# Designing a minibinder against a folate-pathway kinase

The target is 2-amino-4-hydroxy-6-hydroxymethyldihydropteridine pyrophosphokinase, an enzyme of folate synthesis, here from Alphaproteobacteria. The site lies mostly on helices and loops near the end of its chain, where nonpolar and charged side chains mingle. A 64-residue minibinder meets it with two helices.

Target sequence: MADALISLGSNIGDPLAALQKAIDHLSEDPAISIKKRSSFYRTTPVGPVAQDDFINAAVLISTSLQPDALMQILLDIETKMGRDRTHAVRFGPRVIDLDLILYDDVKQKSDLVELPHPRFRERAFVLVPLAELAPLWRVDDLTLLELAAQVGDQGVKRL

Starting binder: SEEEEFRRAYERLKGRLKKLVERYEENGGELSEEDEEEAESLMLIMMILLRAAKDYLEEEEEQQ

Structure prediction before any mutation:
Amino acid sequence: MADALISLGSNIGDPLAALQKAIDHLSEDPAISIKKRSSFYRTTPVGPVAQDDFINAAVLISTSLQPDALMQILLDIETKMGRDRTHAVRFGPRVIDLDLILYDDVKQKSDLVELPHPRFRERAFVLVPLAELAPLWRVDDLTLLELAAQVGDQGVKRL
Amino acid sequence: SEEEEFRRAYERLKGRLKKLVERYEENGGELSEEDEEEAESLMLIMMILLRAAKDYLEEEEEQQ
């Protein structure tokens, strides 16, 4: 069994409902157990004010799936939710973004997934929910709490 | 150690706070909207730190 941290985000339709539905889809897989779920966070988009705010969260899971298999499940959930015509008639784009950020201490770069995620250290909307769930989880020389403390303000507010 | 990791996180927050206080003093005792957002960010991360520290201390007490 391995522990993994997954970041969730949405800014289309009803983002809170989308995040909850994505978590429900994850928990339906018998190889995935949700250990912890973060608070929801709102992020104000940088640039023109016309964009809707993102709602972000994270989950800590326990899984028997290897990283590539887990990533494929995440991609399948994104596709399923982007094609759910009962909620987004005529829309083609994804309703939800799911990112595999960390998987134990694994470092890999496969065609499907790079671990640790290559850009999460720059993103408060990923770091803050992750630090809530696993503040002492180490990535190289720093904990998630230290990373969240150093990334600075990027308009992330807890809901 | 966990204590040292909490201390390092706190020192990063303290550094950000010191800069915010310096700007507050330079601005005659006022914070810009950007500085007010920084203050809110510092409070958020401090609350995460405090919750983690509380959980750690409770775990130590249970093992005694």

However plausible they seem, the structures and binding effects here are all computed, not measured. Each mutant carries one substitution in the binder and is compared with the baseline, the best design up to that point.

## 1. Glutamine in place of Glu40

Glu40, on the binder's second helix, forms a salt bridge with the target's Lys157. Can a neutral side chain of similar shape do its job?

Prediction: The mutant is predicted to bind far worse, and the baseline stands. No reliable binding arrangement emerges. Glutamine can hydrogen-bond but lacks a charge, so the attraction to Lys157 probably matters.

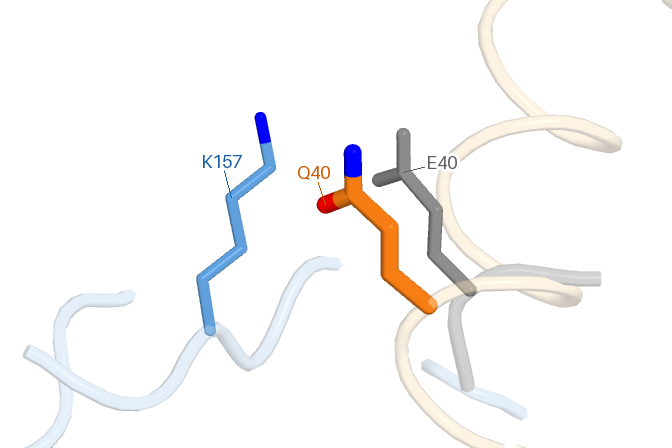
Glutamine in place of Glu40 near the target's Lys157, with the old side chain gray, the new one orange and target residues blue. These views use one predicted model apiece and draw its polar contacts as dashes; only those that persist from model to model count as bonds in the text.

## 2. Methionine in place of Arg51

Further along that helix, Arg51 makes a salt bridge with the target's Glu132 but also lies near its positive Arg158. What happens when both attraction and repulsion are removed?

Prediction: This mutant comes out far behind in the prediction, so Arg51 stays. The complex cannot be modelled with confidence, which suggests that arginine's charge or polarity helps more than it hurts.

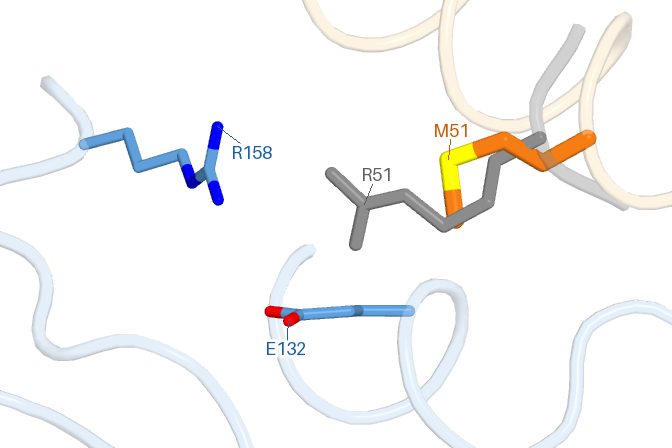
Methionine in place of Arg51, shown with the target's Glu132 and Arg158.

## 3. Tyrosine in place of Arg12

On the binder's first helix, Arg12 rests against the target's Glu146, Ala149 and Gln150 and hydrogen-bonds to Gln150. How does an aromatic ring fare here?

Prediction: It is predicted to bind worse and is set aside. Tyrosine keeps those contacts. Elsewhere, the binder's Ile48 gains contact with the target's Glu132 and Leu145, while Glu40 loses its salt bridge to Lys157. The rigid ring may shift the binder at that bridge's expense.

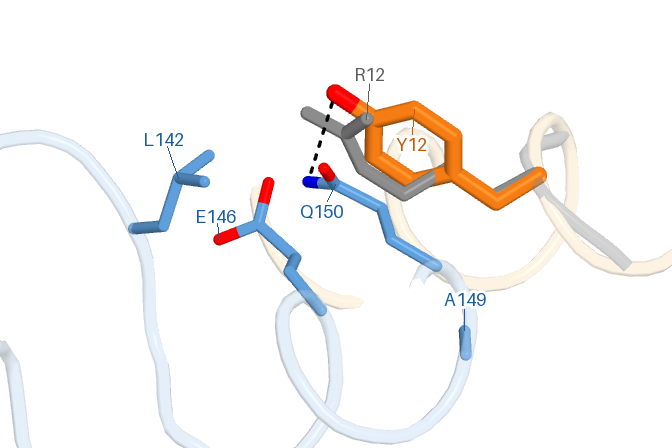
Tyrosine in place of Arg12 among the target's Leu142, Glu146, Ala149 and Gln150.

## 4. Serine in place of Glu37

Glu37, on the binder's second helix, sits close to the target's Asp153, and both are negative. What does a small, neutral side chain do here?

Prediction: The mutant comes out ahead in the prediction and becomes the baseline. Ser37 hydrogen-bonds to Asp153, and the binder's Ile48 now touches the target's Glu132. The likely benefit is that a repulsion has become a favorable polar contact.

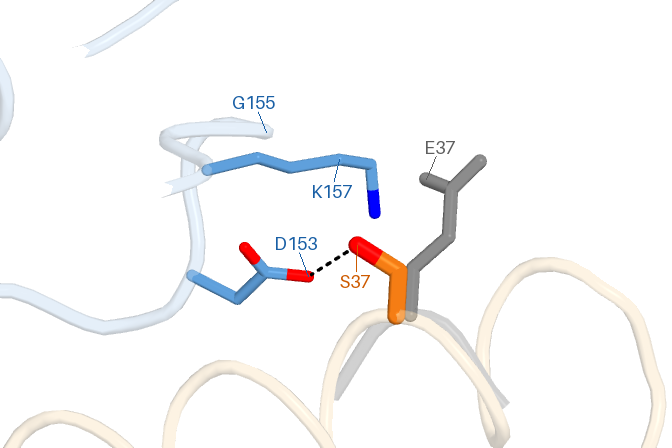
Serine in place of Glu37, with the target's Asp153, Gly155 and Lys157.

## 5. Isoleucine in place of Leu44

Leu44, also on the second helix, nestles against the target's Tyr41, Val128 and Arg158. Does it matter where this side chain branches?

Prediction: The two designs come out about level in the prediction, and leucine is retained. Isoleucine gives up Tyr41 and Val128 and lies against the target's Lys157 and Arg158. Their hydrocarbon stems may offer a comparable resting place.

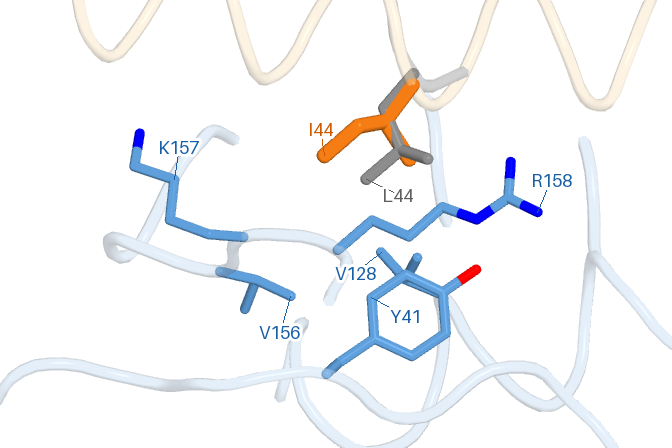
Isoleucine in place of Leu44, with the target's Tyr41, Val128, Val156, Lys157 and Arg158.

## 6. Methionine in place of Arg51, with Ser37 present

In the current baseline, the binder's Arg51 has no persistent contact with the target. How does methionine compare in this setting?

Prediction: The mutant is predicted to bind worse, though the drop is smaller than before, and Arg51 remains. Methionine makes no lasting contact either, so direct contacts do not explain the result. A longer-range attraction to the target's Glu132 could contribute in both settings.

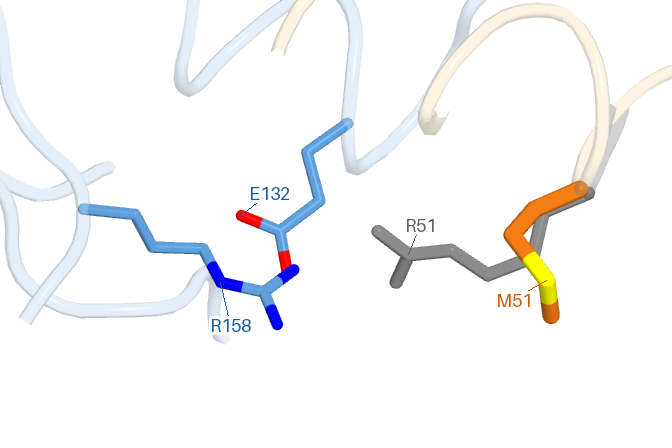
Methionine in place of Arg51 in the Ser37 design, with the target's Glu132 and Arg158.

## 7. Serine in place of Ala9

Ala9, on the binder's first helix, fits against the target's Leu145 and Glu146. What is the effect of adding a hydroxyl?

Prediction: Serine comes out behind in the prediction and is not kept. It still touches Leu145 but loses Glu146. A hydroxyl beside leucine may give up water without finding a partner, and serine also favors helices less than alanine does.

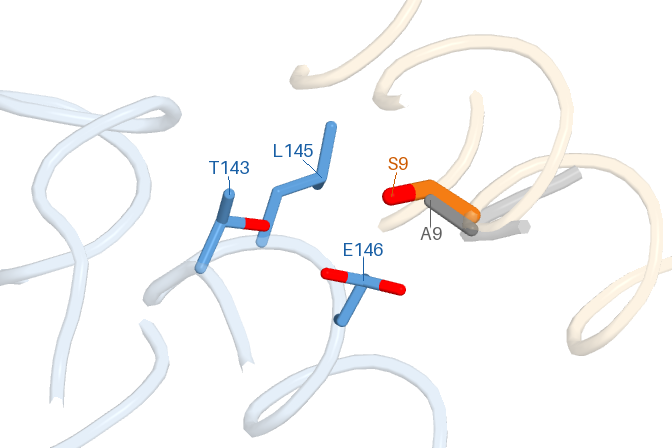
Serine in place of Ala9 beside the target's Thr143, Leu145 and Glu146.

## 8. Arginine in place of Glu38

Glu38, on the binder's second helix, lies near the like charge of the target's Asp153. What follows from reversing its charge?

Prediction: The mutant is predicted to bind far worse, leaving the baseline unchanged. Arg38 leans on Asp153, but the binder's Arg16 is what forms a salt bridge there. Arg16 and the binder's Ser41 also gain hydrogen bonds to the target's backbone at Gln150 and Gly155, respectively.

Meanwhile, Ser37 loses its hydrogen bond to Asp153, and the binder's Arg12 and Arg16 leave the target's Glu146 and Gly152, respectively. This rearrangement apparently costs more than the new contacts repay.

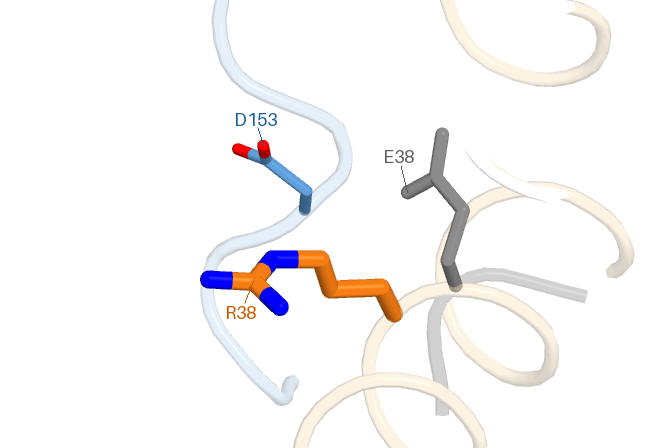
Arginine in place of Glu38 next to the target's Asp153.

## 9. Glutamate in place of Ala9

The binder's Ala9 still contacts the target's Leu145 and Glu146. How does a longer, charged side chain suit this spot?

Prediction: It comes out far behind in the prediction, and alanine stays. No dependable model of the complex results. Glutamate would probably crowd the spot while putting a negative charge beside both nonpolar Leu145 and negative Glu146.

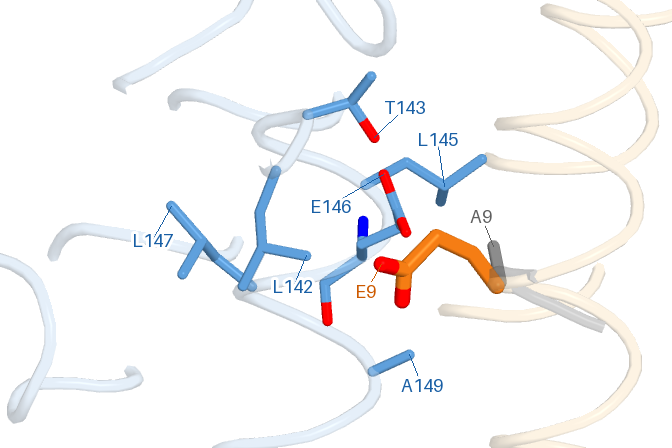
Glutamate in place of Ala9, laid onto the earlier design's pose, with target residues including Leu145, Glu146 and Ala149.

## 10. Methionine in place of Leu13

Leu13, on the binder's first helix, presses on the target's Ala149. Can an unbranched nonpolar side chain serve here?

Prediction: Methionine is predicted to bind worse, so leucine keeps its place. Met13 only grazes Ala149, although the binder's Ile45 gains contact with the target's Ala148. Leucine's branched end seems to cover the small alanine more snugly.

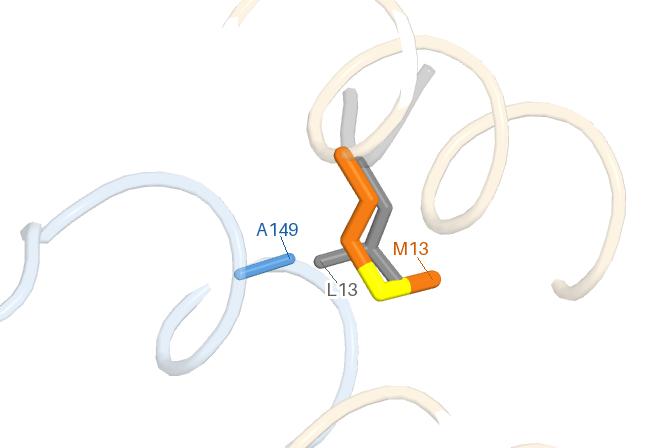
Methionine in place of Leu13 near the target's Ala149.

## 11. Serine in place of Glu5

Early in the binder's first helix, Glu5 forms a salt bridge with the target's Arg138 and touches its Thr143. What does a short, neutral side chain make of this position?

Prediction: The mutant is predicted to bind better and takes over as the baseline. Ser5 hydrogen-bonds to the target's Thr143 and Glu146. The salt bridge goes, and the binder's Arg12 and Ile48 lose contact with Glu146 and Glu132, respectively. Close hydrogen bonds, with less negative charge near Glu146, plausibly outweigh these losses.

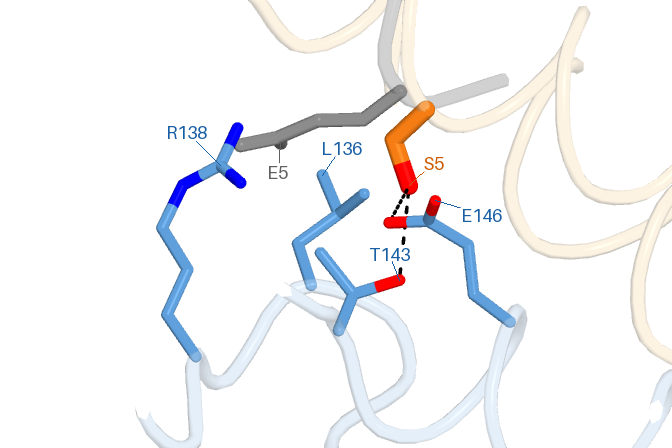
Serine in place of Glu5, with the target's Leu136, Arg138, Thr143 and Glu146.

## 12. Threonine in place of Arg12

The binder's Arg12 now rests only on the target's Ala149 and Gln150. What changes with a much shorter side chain?

Prediction: Threonine comes out ahead in the prediction and joins the baseline. It touches the same residues, so contacts alone do not explain the gain. A compact side chain may cover this patch without arginine's floppiness or tyrosine's bulk.

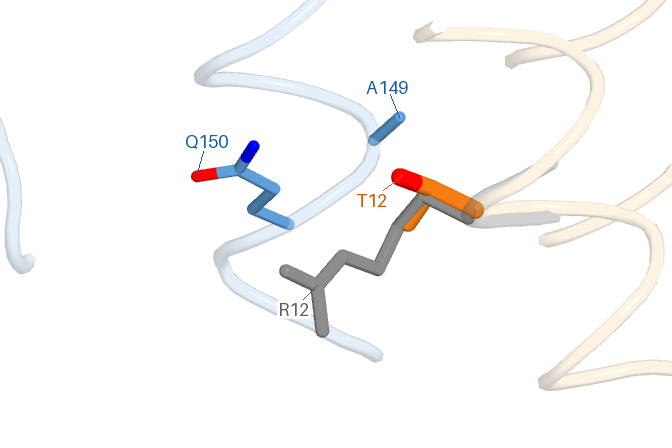
Threonine in place of Arg12 against the target's Ala149 and Gln150.

## 13. Tyrosine in place of Phe6

Phe6, on the binder's first helix, lies against the target's Leu136 and Leu145. How does a hydroxyl on the ring affect things?

Prediction: This mutant is predicted to bind worse and is dropped. The ring still meets both leucines, so the contacts reveal no clear cause. The hydroxyl may be costly in these oily surroundings, where it gains no hydrogen bond to the target.

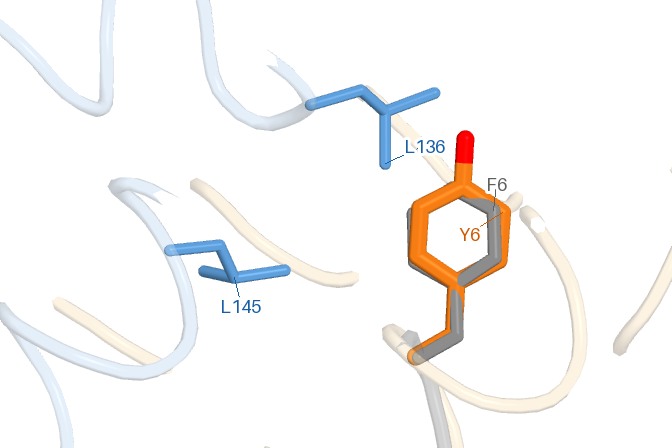
Tyrosine in place of Phe6 beside the target's Leu136 and Leu145.

## 14. Serine in place of Arg8

Arg8, on the same helix, lies along the target's Glu146 and forms a salt bridge with it. Can a hydroxyl stand in for the positive charge?

Prediction: The mutant is predicted to bind about as well, and the baseline keeps Arg8. Serine touches Glu146 and hydrogen-bonds to it, which seems to compensate for the lost bridge.

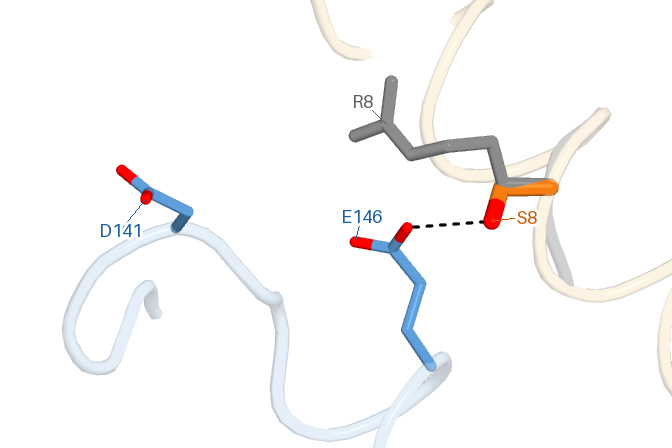
Serine in place of Arg8, with the target's Asp141 and Glu146.

## 15. Valine in place of Ala9

The binder's Ala9 continues to sit against the target's Leu145 and Glu146. What does extra nonpolar bulk do?

Prediction: Predicted binding is essentially unchanged, and alanine is retained. Valine keeps both contacts. The binder's Ile45 and Ile48 gain the target's Ala148 and Leu145, respectively, while its Phe6 and Leu13 lose Leu145 and Ala149. These shifts appear to cancel. Together with serine and glutamate, this suggests that position 9 tolerates modest bulk better than polarity.

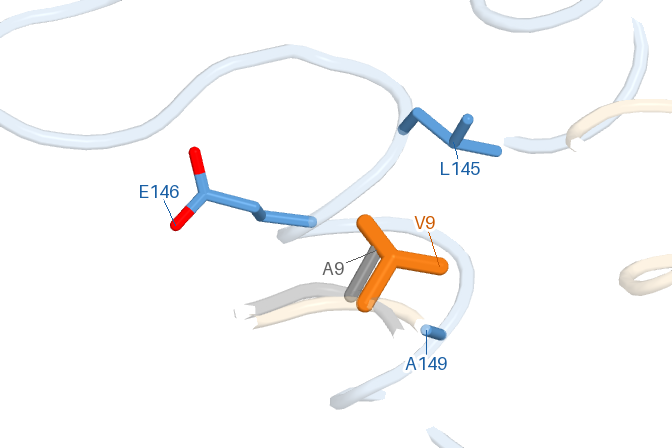
Valine in place of Ala9, with the target's Leu145, Glu146 and Ala149.

## 16. Lysine in place of Ala52

Ala52, on the binder's second helix, touches the target's Pro135. How does a long, positive side chain fare here?

Prediction: Lysine comes out far behind in the prediction and is not adopted. It reaches the target's Leu136 as well as Pro135, and the binder's Ile45 and Ile48 pick up the target's Ala148 and Glu132, respectively. Despite the added contact, an unpaired charge against this nonpolar loop is probably costly.

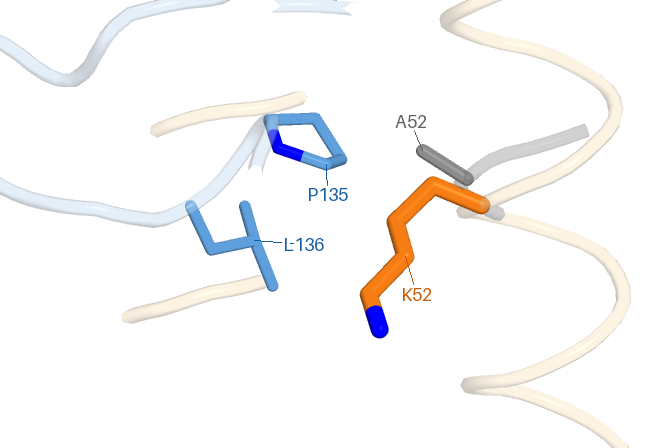
Lysine in place of Ala52 beside the target's Pro135 and Leu136.

## The resulting design

The best design has serine in place of Glu5, threonine in place of Arg12 and serine in place of Glu37. It is predicted to bind far better than the starting binder, with a confidently modelled interface.

Final binder: SEEESFRRAYETLKGRLKKLVERYEENGGELSEEDESEAESLMLIMMILLRAAKDYLEEEEEQQ

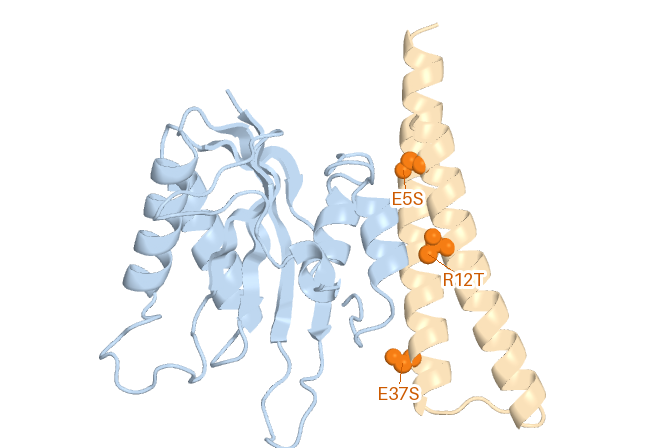
The whole final complex, with the target pale blue, the binder pale orange and the side chains that differ from the start as orange spheres.

## What this target wants

The predictions favor a nonpolar center. The binder's Phe6 covers the target's Leu136 and Leu145, alanine or valine at position 9 meets Leu145, Leu13 covers Ala149, and Ala52 meets Pro135. Position 44 accepts leucine or isoleucine. The binder's Ile45, Ile48 and Leu49 complete the modelled packing but are untested.

Around that center, the predictions favor compact polar side chains: serine at binder position 5 for the target's Thr143 and Glu146, threonine at 12 for Ala149 and Gln150, and serine at 37 for Asp153. Position 8 can engage Glu146 with arginine or serine. They also favor keeping the binder's Glu40, paired with the target's Lys157, and its Arg51, whose role is less clear.

The changes they disfavor are polar or charged groups at binder positions 6, 9 and 52, tyrosine at 12, methionine at 13 or 51, and glutamine at 40. Near the target's Asp153, they favor serine at 37 but disfavor arginine at 38, so an opposite charge is no automatic cure for a repulsion.